The target is the KilA-N domain of putative KilA-N domain-containing protein L33 from Acanthamoeba polyphaga mimivirus.

Target sequence: RYTKCQYCDIYIIIDNENGYINITSLCSIISKKIGKEKTFKQWKKNKTSKEQVEEMAKLEKISEKKLFIDICSGPKKMQGKYIHPGLVTLVVHWISPEFAAKVSLWIEEW

Starting minibinder: MTDEELKAAFTVGGKGFRFDPDSLRRLAKRHPSDVTNVFLVGMFLMSLEGASDRQLRRAFRAMVRFIRENQ

Backbone model:
């Protein structure tokens, strides 16, 4: 049911039924690498993040609650909060504005 | 583009992005933006492992080719 996209002994867990990504696992890995706590709960509290969630729900024509799925059973490694892939990129850019700026420049080259 | 070329583009210091190309191809055909988001997360992880801007741009271009070829 789950696909791991592994990079440098770090992996991204994807739920193959819906394409949602385990943000709990991802944020934990990133926090360890940068030596600083960055969690999905911290991101979700921001005013801008709440607006982004509302707009994503509109675009997907679903309720905001359906953008998030809590998996509390099965293998412990696969448990956590799974979120819509469009939100994952927003979380990553919030963690690293420097990376977000680079992505913007690469898109211009495209 | 071959699977080997894609994997090489996402390699830093002998470590690389391991993925199931068939699962990513299916995702690209259903939800192209979803596979874009997966690759961008992978590139961010590369940057945390010390990838240069040149290596990241190479990975970005490989992602673009993959998506175009699998639409």
């Amino acid at each position: 049911r789950y696909t791991k996209c592994q990079y440098c002994d770090i992996y991204i867990i994807i739920d193959n039924e819906n394409g949602y990504i385990n943000i709990t696992s991802l944020c934990s890995i990133i926090s360890k690498k940068i030596g600083k706590e960055k969690t999905f709960k911290q991101w979700k509290k921001n005013k801008t993040s709440k607006e982004q969630v509302e707009e994503m729900a509109k675009l997907e024509k679903i309720s905001e609650k359906k953008l998030f799925i809590d998996i509390c059973s099965g293998p412990k490694k696969m448990q956590g909060k799974y979120i819509h892939p469009g939100l994952v990129t927003l979380v990553v850019h919030w963690i690293s504005p420097e990376f977000a700026a680079k992505v913007s420049l690469w898109i211009e080259e495209w | 583009m071959t699977d080997e070329e894609l994997k090489a583009a996402f390699t830093v210091g002998g470590k690389g992005f391991r993925f199931d190309p068939d699962s990513l191809r299916r995702l690209a055909k259903r939800h192209p933006s979803d596979v874009t988001n997966v690759f961008l997360v992978g590139m961010f992880l590369m940057s945390l492992e010390g990838a240069s801007d040149r290596q990241l741009r190479r990975a970005f271009r490989a992602m673009v080719r993959f998506i175009r070829e699998n639409q």

Every structure and binding outcome here is a computer prediction, and none has been measured.

## Candidate 1: V12F

Binder loop residue V12 rests against target Y7. Would V12F be a step backward?

Result: No, predicted binding stands still. The ring also meets only target Y7, so its extra bulk seems to add little. The starting design remains the current lead.

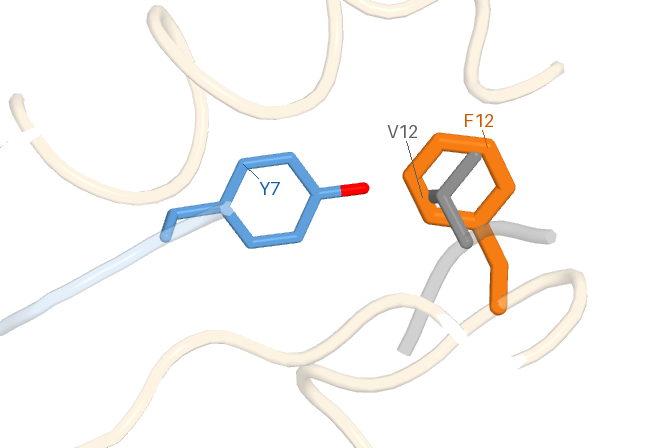
V12F beside target Y7, with the old side chain gray, the new one orange and target residues blue. In every panel, a dashed line is a polar contact in that particular model; a bond that most other predictions lack is treated as absent in the text.

## Candidate 2: D34M/D53Y

Binder D34, in helix 3, touches target P85, while D53, in helix 4, forms a salt bridge with target K102. How does D34M/D53Y compare with the current lead?

Result: It is predicted to bind comparably. Methionine adds target N18 and H84, and tyrosine lies against target K102 and hydrogen-bonds to W106. These gains may merely offset the lost salt bridge.

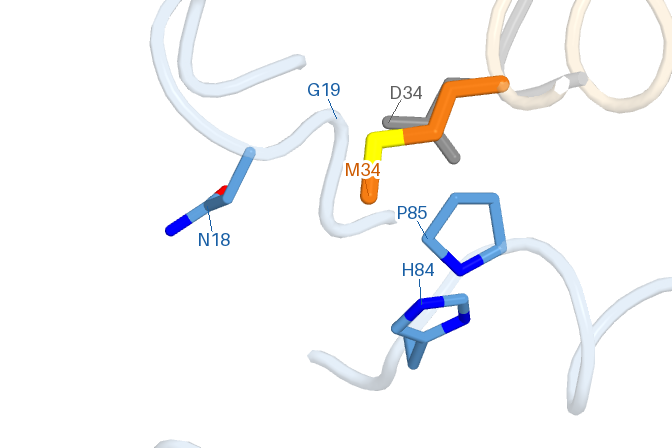
D34M with target N18, G19, H84 and P85.

## Candidate 3: S47I/R61Y

Binder S47, in helix 3, grazes target F99, and R61, in helix 4, pairs with the charge of target E109. What effect does S47I/R61Y have?

Result: Unfavourable, as predicted binding suffers. The complex cannot be modelled reliably, so crowding by isoleucine and loss of the salt bridge are only possible explanations.

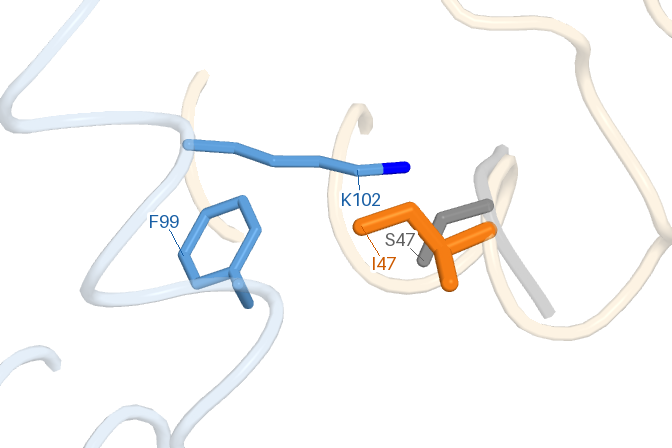
S47I with target F99 and K102.

## Candidate 4: E49I/V64Q

Binder E49, in helix 3, touches target Y7 and C8 and forms a salt bridge with K33. Binder V64, in helix 4, meets target W110. Is E49I/V64Q harmful or helpful?

Result: Harmful to modelled binding. Isoleucine keeps only target Y7, and glutamine sets a polar group against target W110. Either the lost charge or the weaker hydrophobic match could be responsible.

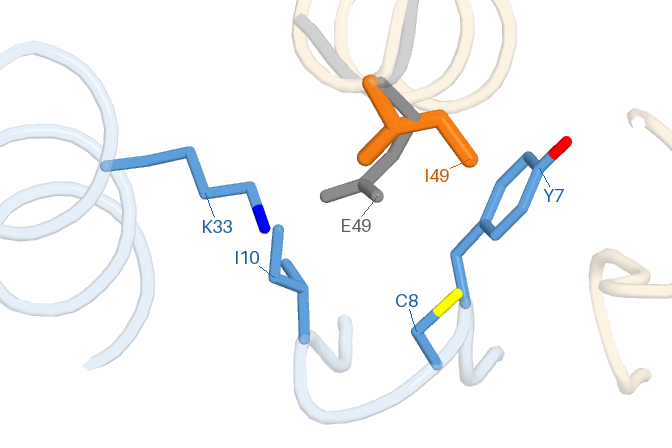
E49I with target Y7, C8, I10 and K33.

## Candidate 5: V38E/V64W

Binder V38, in helix 3, sits against target C5 and I14, and binder V64 against target W110. Does V38E/V64W bind less or more avidly than the current lead?

Result: Less avidly, by prediction. Glutamate shifts to target I21, and tryptophan finds no lasting partner. A charge on a hydrophobic patch is probably costly, though losing target W110 at position 64 may also matter.

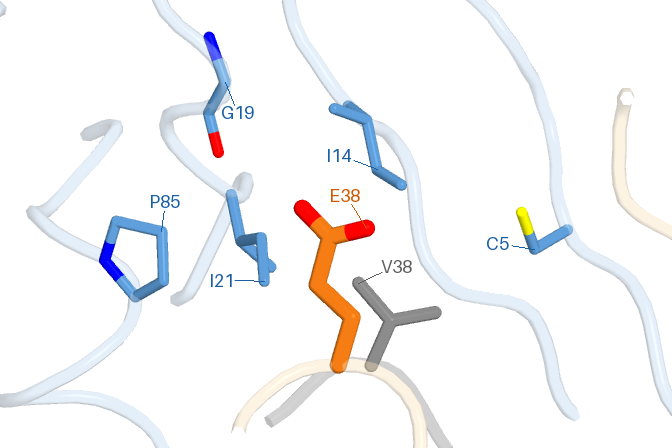
V38E with target C5, I14, G19, I21 and P85.

## Candidate 6: V41Y

Binder V41, in helix 3, nestles against target I12 and L26. Would V41Y set the binder back?

Result: Yes, predicted binding worsens. Tyrosine reaches target I21, V88 and V92 and hydrogen-bonds to T89 and the P85 backbone, but binder N37 loses its hold on target P85. The large ring probably gains its contacts at its neighbours' expense.

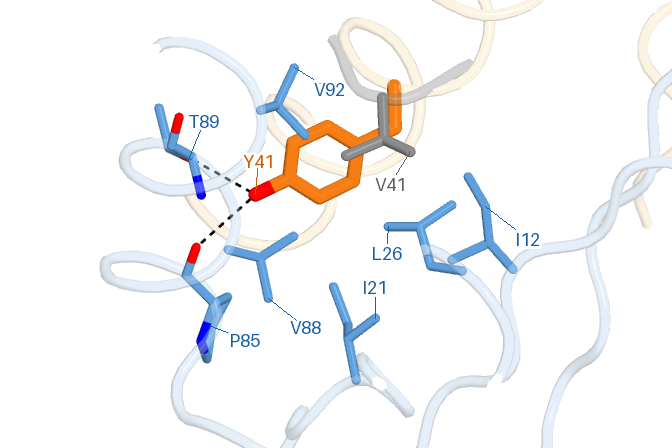
V41Y with target I12, I21, L26, P85, V88, T89 and V92.

## Candidate 7: N37H/F44L

In helix 3, binder N37 hydrogen-bonds to target T89 and the P85 backbone, while binder F44 lies among target I30, V92, I95, S96 and F99. How does N37H/F44L measure up?

Result: Computed binding is comparable. Histidine keeps the bond to target T89, and leucine retains target V92 and F99, which may be enough to preserve both roles.

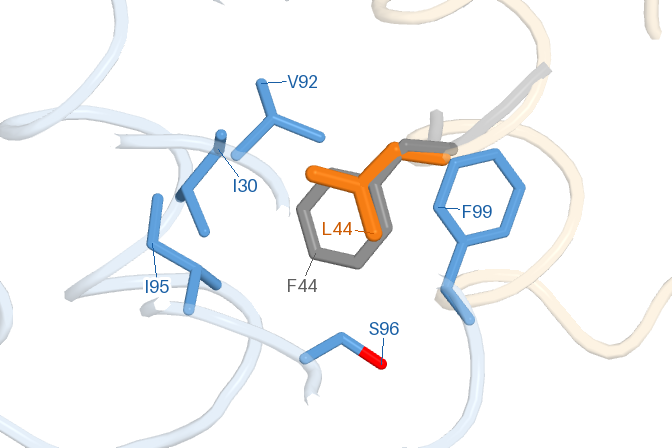
F44L with target I30, V92, I95, S96 and F99.

## Candidate 8: D34A/E49D

Binder D34 touches target P85, and binder E49 meets target Y7, C8 and K33. What does D34A/E49D do to binding?

Result: The effect is favourable, with better predicted binding, and this becomes the current lead. Alanine fits against target G19 and P85, while aspartate trades the salt bridge for a hydrogen bond to target Y7. Binder H31 gains bonds to the backbone of target N16 and E17. Shorter side chains may allow closer seating, though neither change is tested alone.

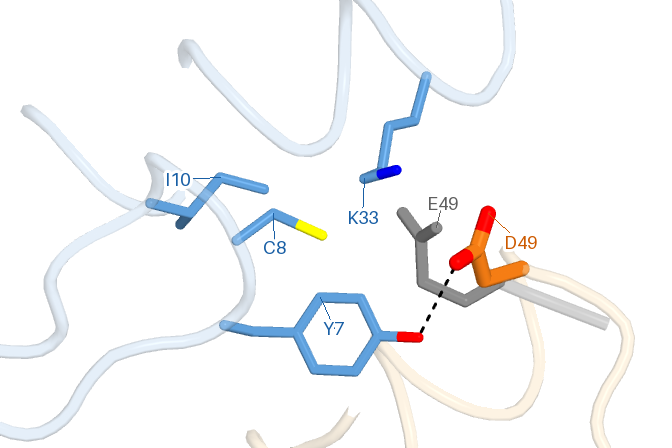
E49D with target Y7, C8, I10 and K33.

## Candidate 9: F17E/R26K

Binder loop residue F17 covers target C5, Q6, Y7 and I12, whereas binder R26, in helix 2, has no regular partner. Does F17E/R26K hurt or help?

Result: Neither, the prediction is roughly neutral. Glutamate touches only target C8, lysine stays free, and binder R18 loses its backbone bond to target Q6. New hydrogen bonds from binder R30 and H31 may compensate.

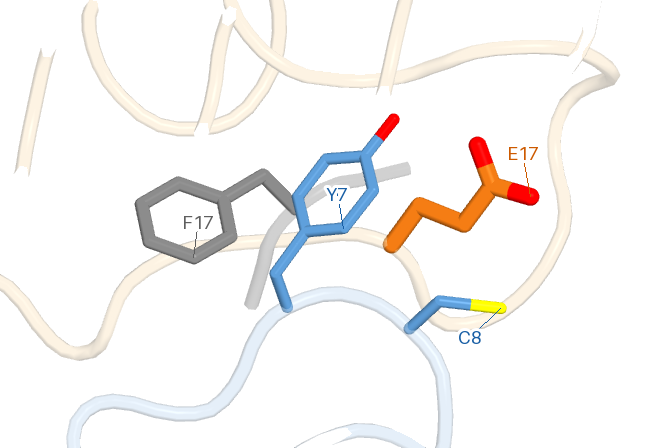
F17E with target Y7 and C8, the old binder laid onto the new pose.

## Candidate 10: F17T/M43L

Binder F17 covers that same strand patch, and M43, in helix 3, touches target F99 and W106. Does F17T/M43L hold the target less or more tightly?

Result: Less tightly, in the model. Threonine hydrogen-bonds to target Y7 but gives up C5, Q6 and I12, and leucine loses target W106. Since the previous candidate tolerates losing the ring, M43L is a suspect, but threonine may also fit poorly.

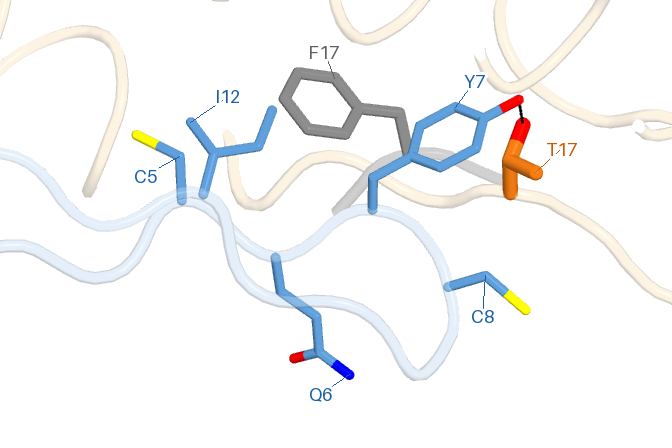
F17T with target C5, Q6, Y7, C8 and I12.

## Candidate 11: R18E/S23E

Binder loop residue R18 bonds backbone to backbone with target Q6, and binder S23, in helix 2, brushes target T3. Would R18E/S23E be a step backward?

Result: No, a predicted step forward, and the current lead takes both changes. Both contacts persist, and binder L45 gains target I30. That explains little, though added negative charge may suit this lysine-rich target.

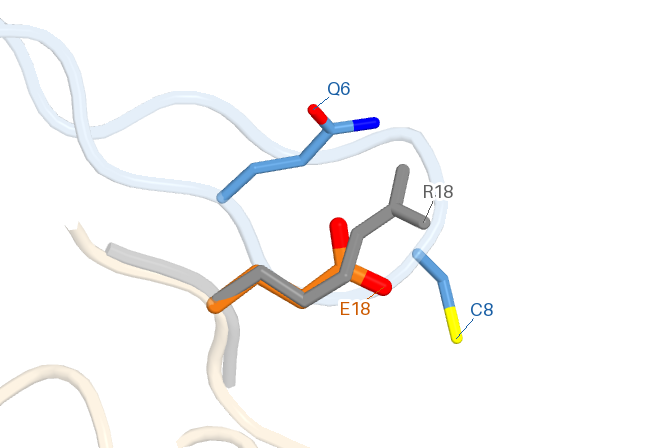
R18E with target Q6 and C8.

## Candidate 12: Q71L

Q71, at the binder's C-terminus, makes no lasting contact. Following Q71L, how does the binder compare with the current lead?

Result: It is expected to bind about as well. Leucine likewise finds no partner, probably because it lies too far from the target.

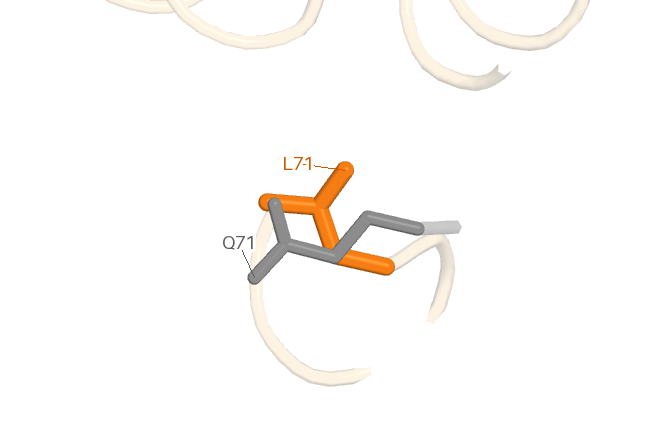
Q71L, with no target residue close enough to draw.

## Candidate 13: G16A/H31R

In the binder's loops, G16 skims target Q6, Y7 and C8, while H31 hydrogen-bonds to the backbone of target N16, E17 and N18. What is the effect of G16A/H31R?

Result: Slightly unfavourable for predicted binding. Alanine adds no contact, and arginine keeps only the hydrogen bond to target E17, suggesting that histidine fits this target loop better.

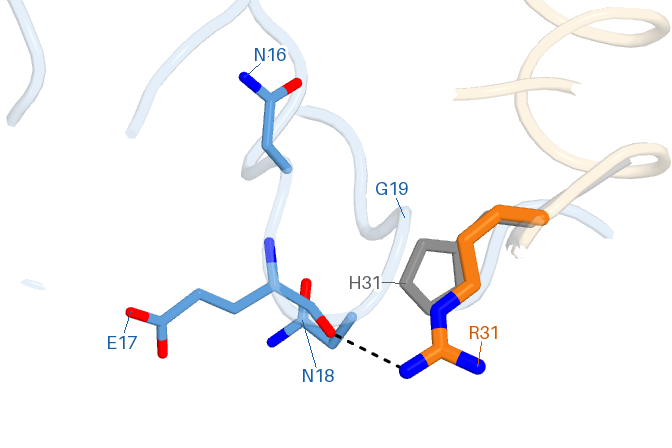
H31R with target N16, E17, N18 and G19.

## Candidate 14: R26E/S33G

Binder R26 has no firm contact, and S33, in helix 3, leans on target P85. Is R26E/S33G harmful or helpful?

Result: Neither, as computed binding hardly moves. Glutamate stays unengaged and glycine just grazes target P85, so the serine side chain appears to contribute little.

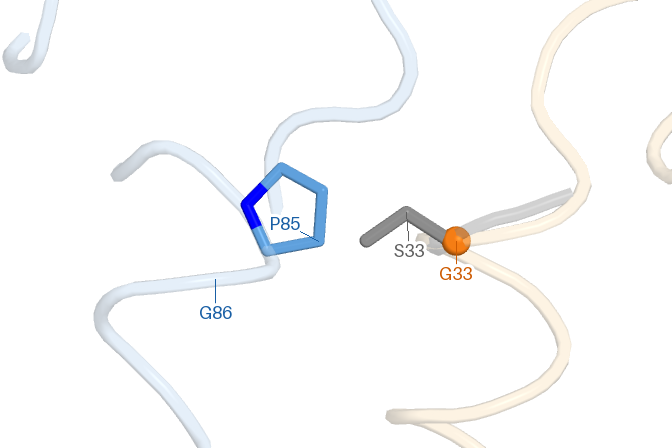
S33G with target P85 and G86.

## Candidate 15: N37A/I67H

Binder N37 hydrogen-bonds to target P85 and T89, while binder I67, in helix 4, lacks a consistent partner. Does N37A/I67H bind less or more avidly?

Result: Slightly more avidly by prediction, making it the current lead. Alanine sits against target P85 and V88, and histidine has no stable contact here. A small nonpolar group may serve at least as well as hydrogen bonds that require shedding water.

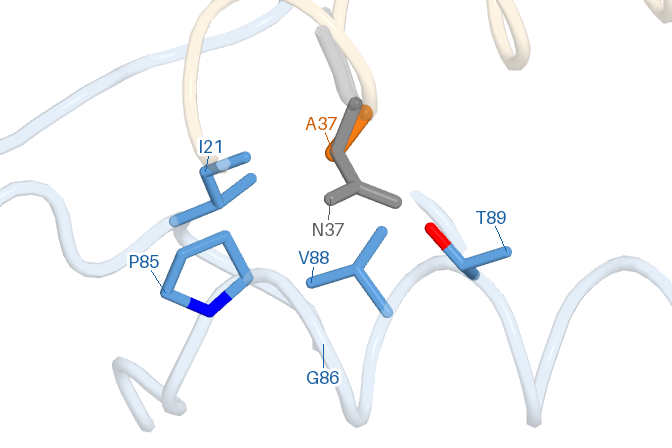
N37A with target I21, P85, G86, V88 and T89.

## Candidate 16: L45Y/L56W

Binder L45, in helix 3, touches target Y7 and I10, and binder L56, in helix 4, touches target W106. Would L45Y/L56W lose ground?

Result: Yes, predicted binding worsens greatly. Tyrosine adds target I30 and tryptophan adds target F99, K102 and V103, yet binder F17 loses target Q6 and I12. The larger rings probably disturb the fit elsewhere.

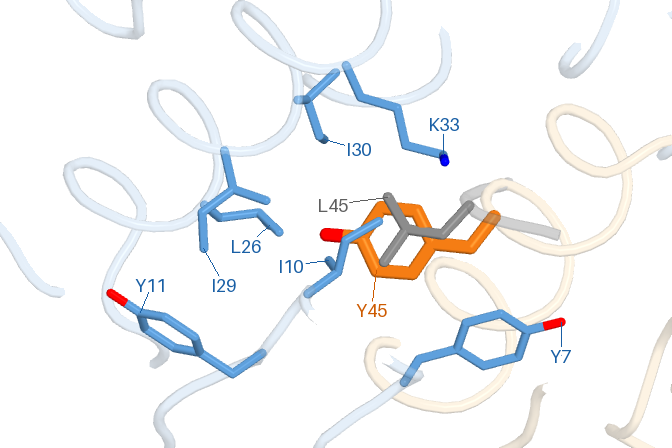
L45Y with target Y7, I10, Y11, L26, I29, I30 and K33.

## Candidate 17: H31T/V38Y

Binder H31 bonds to the backbone of target N16 and touches N18 and G19, while binder V38 meets target C5 and I14. How does H31T/V38Y compare with the current lead?

Result: It is predicted to bind far worse. Threonine scarcely reaches the target loop, and tyrosine picks up target I12 as binder F17 loses it. Lost bonding and crowding may both contribute.

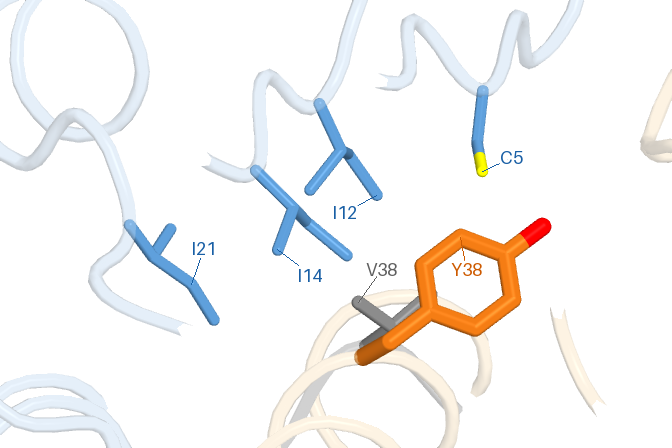
V38Y with target C5, I12, I14 and I21.

## Candidate 18: A37L

Binder A37 lies against target P85 and V88. What does A37L do to binding?

Result: The effect is strongly unfavourable in the model. Leucine adds target I21 and T89, but binder S33 and A34 lose target P85, and binder L40 loses target V103. Given the earlier tolerance of flat, polar histidine, leucine's branched bulk may be what pries helix 3 away.

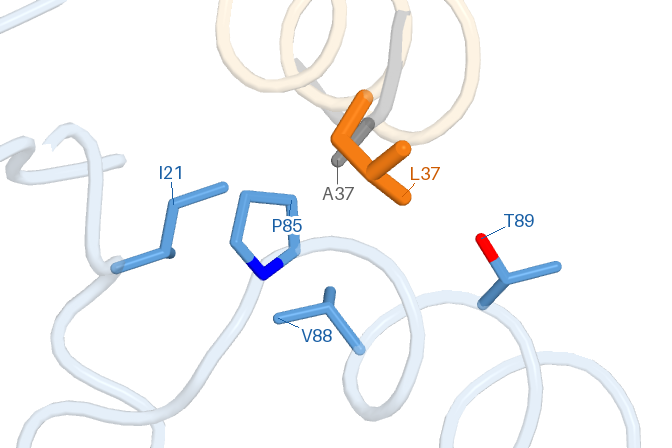
A37L with target I21, P85, V88 and T89.

## Candidate 19: G16P

Binder G16 makes only glancing contact with target Q6, Y7 and C8. Is G16P harmful or helpful?

Result: Helpful to predicted binding, and it becomes the current lead. Proline itself hardly touches the target, but binder K15 moves from target C8 to Y7, and binder E18 settles against target Q6. Proline may stiffen the loop in a useful shape.

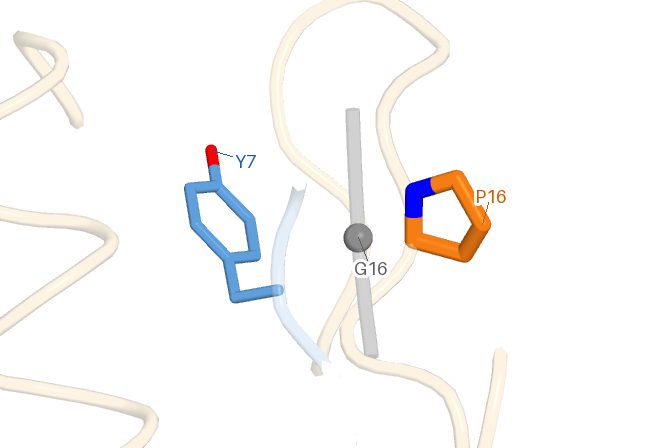
G16P with target Y7.

## The overall best design

Candidate 19 ranks best, carrying G16P/R18E/S23E/D34A/N37A/E49D/I67H. Its interface is confidently modelled, and it is predicted to bind far better than the start.

Final sequence: MTDEELKAAFTVGGKPFEFDPDELRRLAKRHPSAVTAVFLVGMFLMSLDGASDRQLRRAFRAMVRFHRENQ

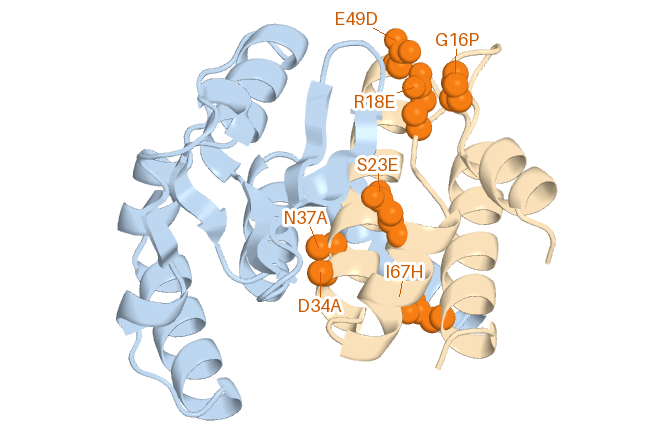
The final complex, with the target pale blue, the binder pale orange and side chains that differ from the start as orange spheres.

## What does this target want?

The predictions favour a hydrophobic face on binder helix 3, with moderately sized V38, V41 and L45 against the target's strands, M43 beside target F99, and phenylalanine or leucine at 44. On helix 4, binder L56, F60, M63 and V64 cover target W106 and W110.

Around that core, they favour alanine at binder positions 34 and 37 beside target P85, histidine at 31 for the backbone of target N16 to N18, and proline at 16, near the backbone pairing with target Q6. Aspartate at 49 and glutamates at 18 and 23 are also favoured, though like the alanines they are tested only in paired changes.

The predictions argue against tyrosine at binder position 41 and leucine at 37. Paired changes also caution against large rings at 38, 45 and 56, or a charge at 38. A larger side chain that touches more of this target often costs its neighbours their own contacts.